Nanobody side chains at the surface of a DUF3253 protein

The target was a DUF3253 domain-containing protein from Actinomycetota, possibly one domain of a longer chain.

Target sequence: MQPVDTALEVAILELLAGRARDASICPSEAARHVGGETWRALMEPARMAARRLVERGEVQITQAGRVVDPSRAKGPIRVRRSRR

The binder was a 125-residue nanobody, numbered sequentially along its chain rather than by an antibody scheme.

Starting sequence: QVQLQESGGGLVQAGGSLRLSCAASGGTGIILVMGWFRQAPGKEREFVAASIIRTGRTYYADSVRGRFTISRDNAKNTVYLEMNSLKPEDTAVYYCAALVIIRDSGGELVPADFWGQGTQVTVSS

Structure prediction before any mutation:
């Protein structure tokens, strides 16, 4: 695992942990948390980090409130903690 | 490009402590994160600890939380890993790592990962 991957995965999980159990975030929140003004350069890494967390069962990716397959999602996504 | 130089590794008895240092130099990129990974023989490299340079926020792997502390000096170019209550399972090569925003050949800002050469930590039982 590379530094960029770890930083963005951790940022996603930390941001979610600071929110209500069923809340979601945009990947741009993780990118901004890590990168500040350089956040745009981290957007694709942030989306990829969210997908890896889905593969590990730690989060879900949603669009319009629905859980979606990360490999087929197009357009803006949200990330939330996996429900049991 | 950014160069990372580790120091402070060595042999220590279980229950002991070590402090690793990593100095970053060179390059024109923006360092966003500095941290530590480790690799034991026959195992995959794993995350240990990192600090977000902009905010000072720190992150730890569960296996080291409460025993290891990442910190940095006022110059912002050096991070430390203070390792306490060391166990034989902490034996590994420890790598400093950095996430840096650089400009590619087209002038675009891109993230890049940089690694030190590693420093050996051996914890005897």

The site took in the target's N-terminus and first helix, from M1 to E14, and a helix-loop-helix stretch from R32 to P45. All three nanobody CDR loops and several framework residues reached it. Every structure and outcome here came from a computer prediction, and none from an assay. Each candidate carried one swap and was compared with the baseline, the best design up to that point.

The first candidate was Y59R, in CDR2. The tyrosine lay against the target's V10 and E14 and hydrogen-bonded to its H33. The predicted verdict was a loss. Arginine kept only the V10 contact, and no salt bridge formed with the nearby E14. A flat ring tipped with a hydroxyl probably fitted this surface better than a flexible charged chain.

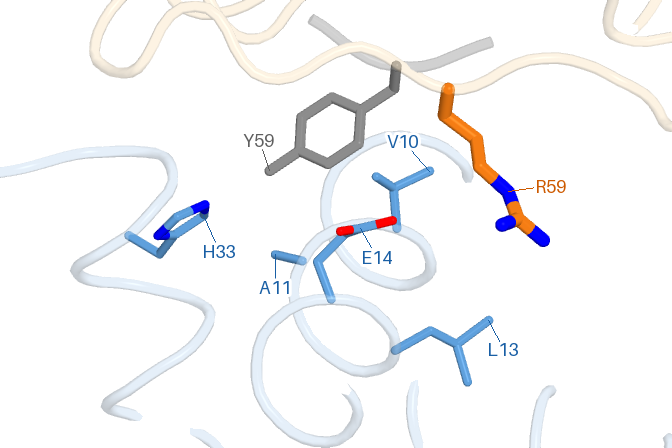
Y59R near target V10, E14 and H33, with the old side chain gray, the new one orange and target residues blue. Throughout, dashed lines are the polar contacts of just the one model drawn; the text goes by what most predictions agree on, which may be fewer bonds.

L109M changed a CDR3 leucine that only grazed the target's A41. Basically, it pushed predicted binding nowhere. Methionine brushed the target's T38 and A41, so one marginal hydrophobic contact seemed to have replaced another.

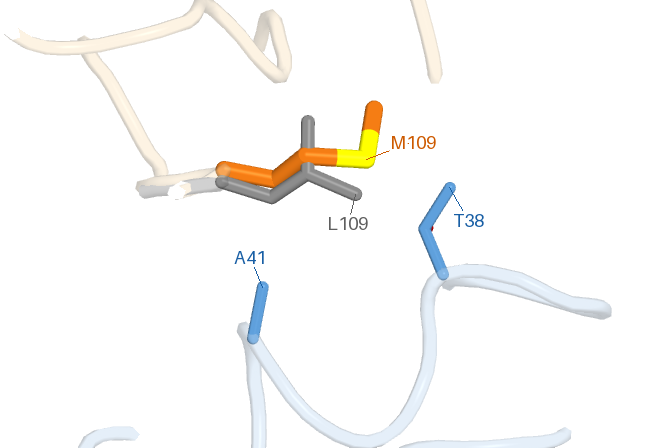
L109M beside target T38 and A41.

R57K altered a CDR2 arginine that formed a salt bridge with the target's E14. The model flagged it as probably tighter than the baseline. Lysine kept the bridge and also packed against E14, which may have helped. Contacts shifted elsewhere too, with binder Y59 letting go of target E14 and H33, so the cause was hard to isolate. R57K entered the baseline.

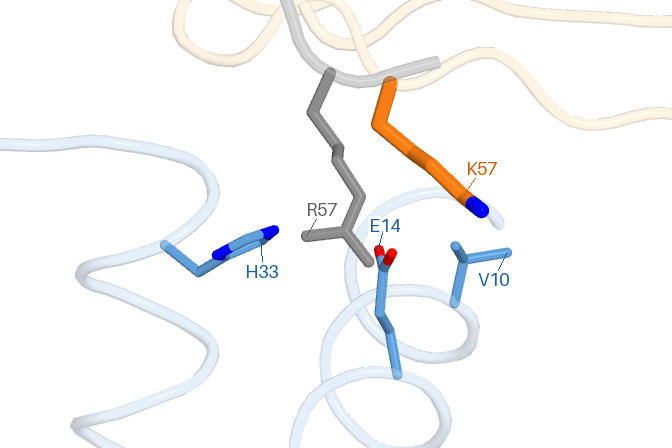
R57K with target V10, E14 and H33.

Next came D113N, in CDR3. The aspartate had reached the target's V4 in the starting design, but in this baseline it touched only P3. The mutant looked like an improvement in the prediction. Asparagine packed against target Q2, P3 and V4 and hydrogen-bonded to the V4 backbone, while binder Y59 regained its lost contacts. A neutral amide can both donate and accept hydrogen bonds, and it was probably easier than a charge to bury beside proline and valine. D113N was carried forward with R57K.

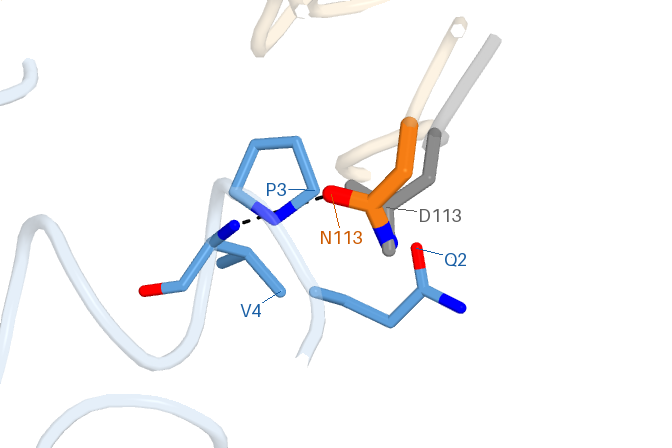
D113N at target Q2, P3 and V4.

F114R replaced the neighboring CDR3 phenylalanine, which hardly reached the target's P3. Were it adopted, the target was expected to be held equally tightly. Arginine remained just as distant, suggesting that this side chain had little part in the interface.

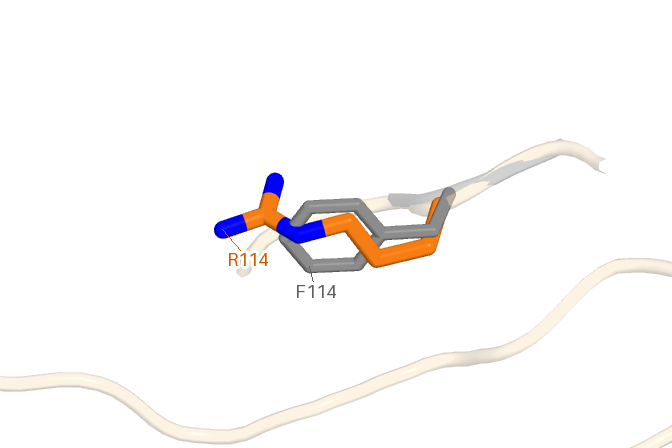
F114R, with no target residue close enough to be drawn.

R54T shortened a CDR2 arginine that hydrogen-bonded to the backbone of target R32 and H33 and rested on G36. As for predicted binding, it was unaffected. Threonine made no lasting contact, so the arginine's bonds apparently contributed little. Exposed hydrogen bonds often do, because water can satisfy the same groups.

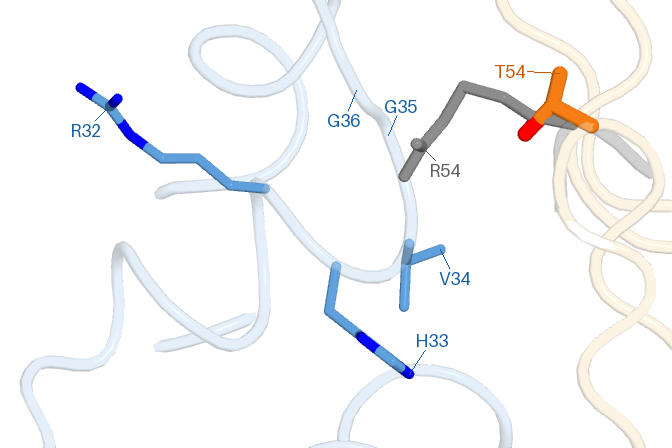
R54T beside the target stretch from R32 to G36.

L32R, in CDR1, changed a leucine lying on the target's G35. The computed verdict was a loss. Arginine stayed on G35 and added hydrogen bonds to its backbone and to target T38, while binder I52 lost contact with target H33. The new bonds may not have repaid the cost of fitting a long, charged side chain against this loop.

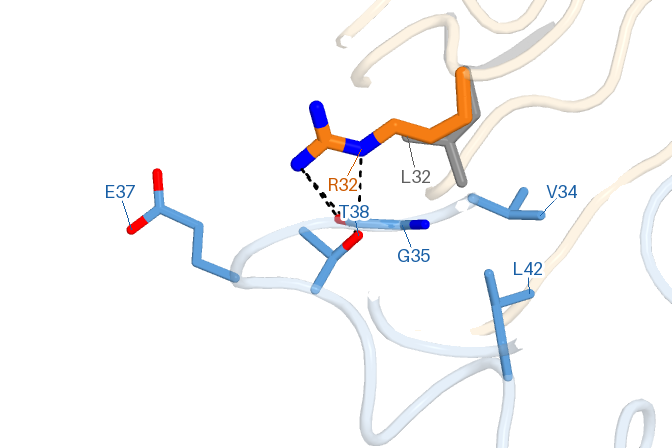
L32R near target V34, G35 and T38.

R54K returned to the arginine that bonded to the backbone of target R32 and H33. It moved modelled binding neither up nor down. Lysine, like threonine, found no stable contact. Two different replacements had now shed those bonds without a clear penalty, so the position appeared tolerant.

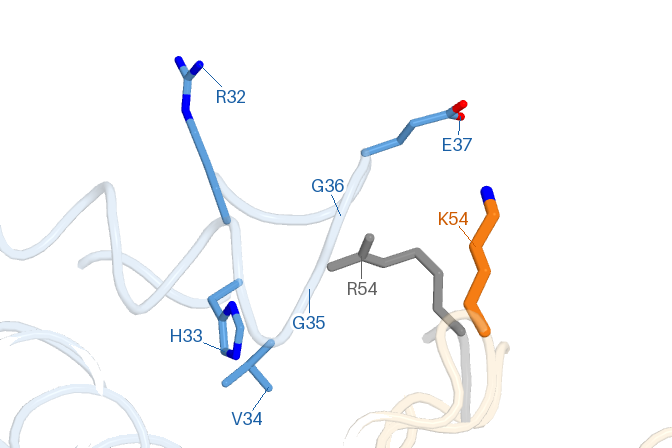
R54K beside the target stretch from R32 to E37.

L32F put an aromatic ring in place of the leucine on target G35. It was flagged as probably far looser than the baseline. Phenylalanine touched target G35 and T38, and new contacts appeared elsewhere, so the contacts alone did not explain the drop. Together with L32R, the result suggested limited room for anything larger than leucine.

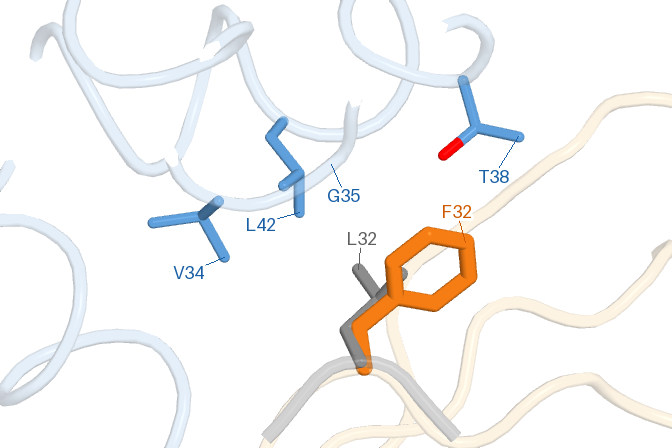
L32F near target V34, G35, T38 and L42.

N113V replaced the asparagine that touched target Q2, P3 and V4 and bonded to the V4 backbone. Honestly, the modelled mutant looked like a large step backward. Valine retained only P3. Binder W115 also lost a hydrogen bond to target Q2, and binder P111 came off target L42. Removing aspartate's charge was evidently not enough: the position seemed to need a polar group, which valine lacks.

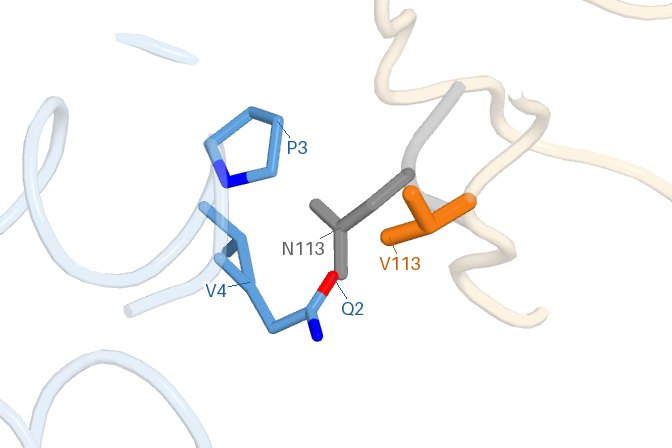
N113V at target Q2, P3 and V4.

V33F enlarged a CDR1 valine that only skimmed the target's A7 and V34. With this swap adopted, the target was predicted to be held more tightly. Phenylalanine packed against target P3, T6 and A7, and binder Y59 gained a hydrogen bond to target E14. The ring probably filled space along the first helix that valine was too short to occupy. V33F joined R57K and D113N in the baseline.

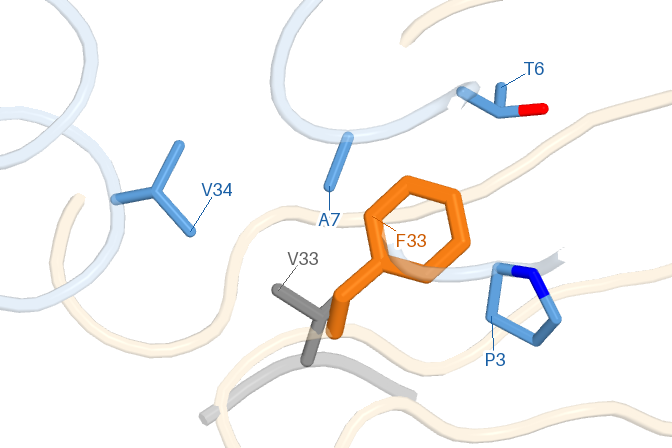
V33F among target P3, T6, A7 and V34.

K57R reversed the earlier swap, replacing the lysine that packed and paired with target E14. On this point, computed binding was essentially unchanged. Arginine now made both the packing contact and the salt bridge. Lysine's earlier advantage therefore seemed to depend on the surrounding design, and either positive residue served here. The baseline kept K57.

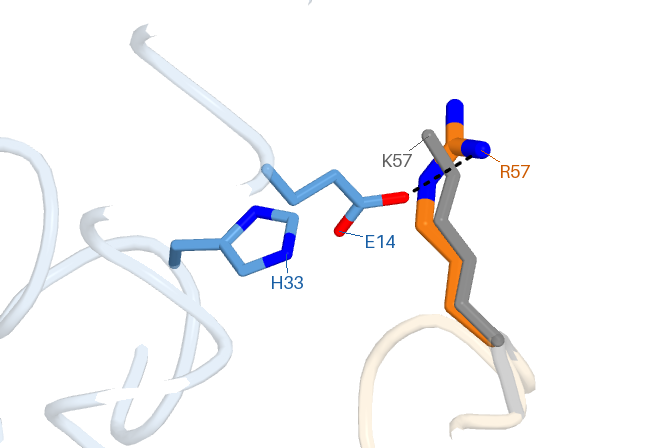
K57R with target E14 and H33.

I101R changed a CDR3 isoleucine that sat against the target's T38 and L42. The predicted verdict was a heavy loss. Arginine held T38 but not L42. Binder L32 also left target V34 and G35, and binder I52 left V34. A charge in this largely hydrophobic patch probably unsettled the packing around it.

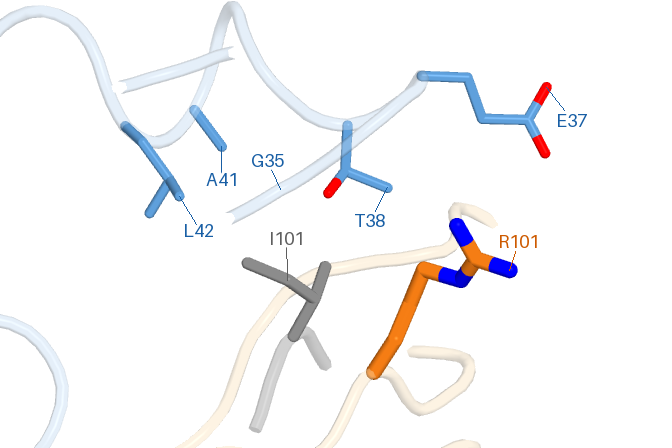
I101R near target T38, A41 and L42.

T55L replaced a CDR2 threonine at the fringe of the target's H33. It left predicted binding about where it was. Leucine did pack against H33, but binder R54 moved off that residue and onto target G36. One contact may simply have been traded for another, and the swap was not kept.

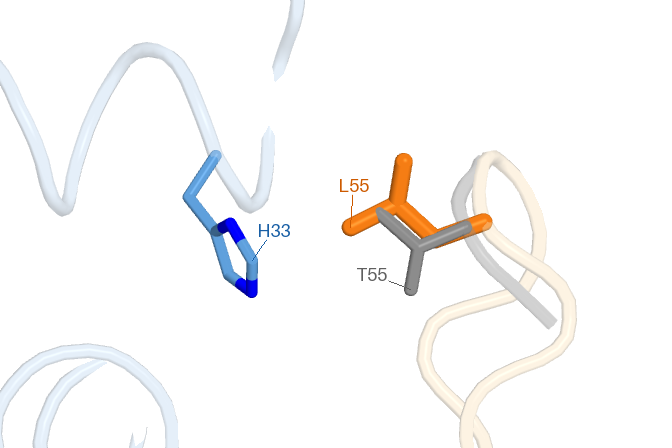
T55L beside target H33.

L99R altered a CDR3 leucine resting on the target's V4. The model marked it as probably much looser than the baseline. It could not place the mutant reliably, so no new contacts could be read. A likely explanation was that arginine brought an unpaired charge into a spot suited to nonpolar packing.

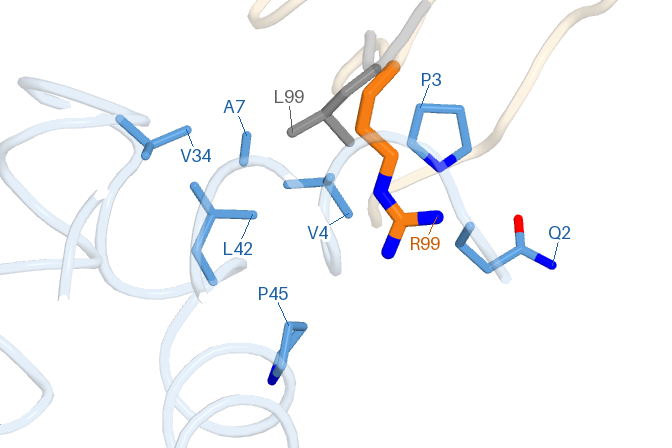
L99R with surrounding target residues, including P3, V4, A7 and L42.

L32A trimmed the CDR1 leucine, which by now lay on target V34 as well as G35. In the prediction, the mutant looked like a wash. Alanine scarcely reached V34, while binder L109 picked up a contact with target T38. Shrinking this side chain was tolerated where two enlargements had not been, which fitted the idea that avoiding crowding mattered more than leucine's own contacts.

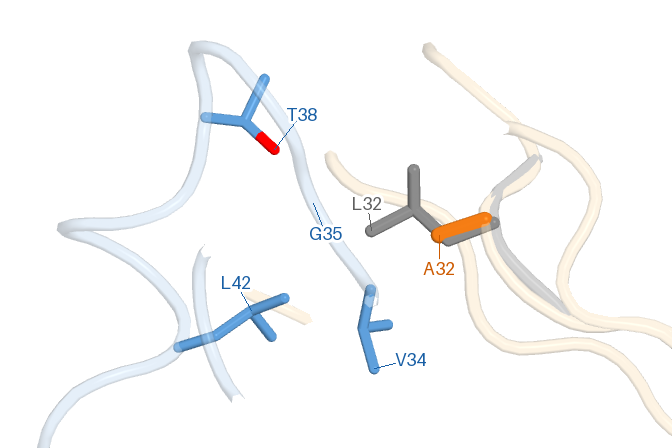
L32A near target V34, G35, T38 and L42.

Y59Q replaced the tyrosine that now packed on target V10 and E14 and hydrogen-bonded to E14. Had it been adopted, the target was expected to be held more weakly. Glutamine kept only V10, just as arginine had. Both can form hydrogen bonds, so the missing feature was probably the ring, which could span both residues and hold its hydroxyl in position.

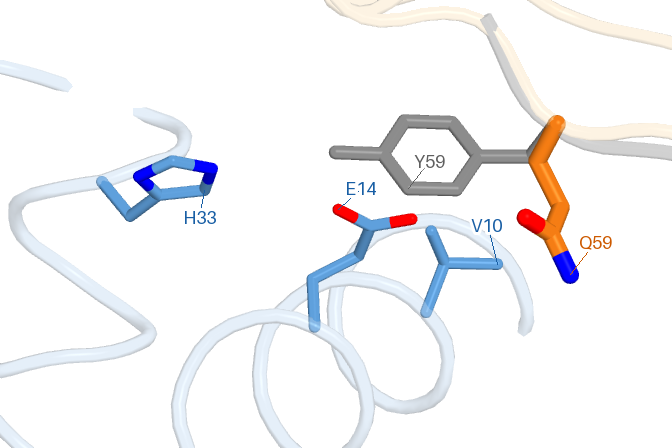
Y59Q near target V10, E14 and H33.

The best design overall was V33F+R57K+D113N. Its interface was modelled with confidence, and it was predicted to bind far better than the starting nanobody.

Final sequence: QVQLQESGGGLVQAGGSLRLSCAASGGTGIILFMGWFRQAPGKEREFVAASIIRTGKTYYADSVRGRFTISRDNAKNTVYLEMNSLKPEDTAVYYCAALVIIRDSGGELVPANFWGQGTQVTVSS

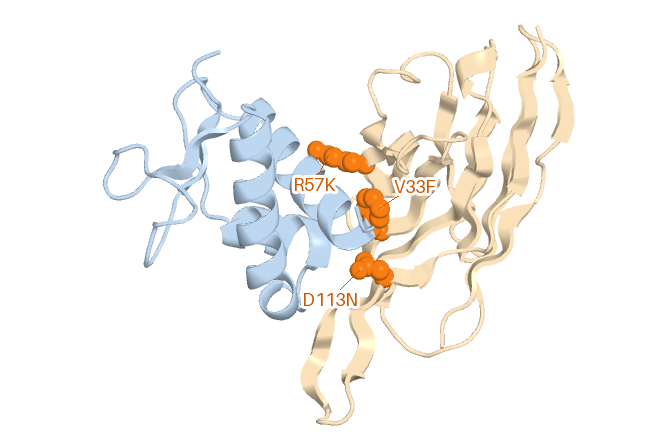
The final complex, with the target pale blue, the binder pale orange and the side chains that differ from the start as orange spheres.

Against this target, the predictions favored close packing on the first helix, supported by a few well-placed polar groups. On the binder, that meant phenylalanine at 33 over target P3, T6 and A7, and asparagine at 113 to meet the backbone of target V4. It also meant nonpolar L99 on target V4 and I101 on target T38 and L42. Around target E14, the predictions favored tyrosine at binder position 59, with lysine or arginine at 57 supplying a salt bridge. Binder F37, F47, I52, A97, P111 and W115 also made contacts, but were never varied.

Binder positions 54, 55, 109 and 114 tolerated the swaps tried, without a predicted gain. The predictions argued against arginine at 99 or 101, valine at 113, giving up the ring at 59, and side chains bulkier than leucine at 32, even when they added contacts.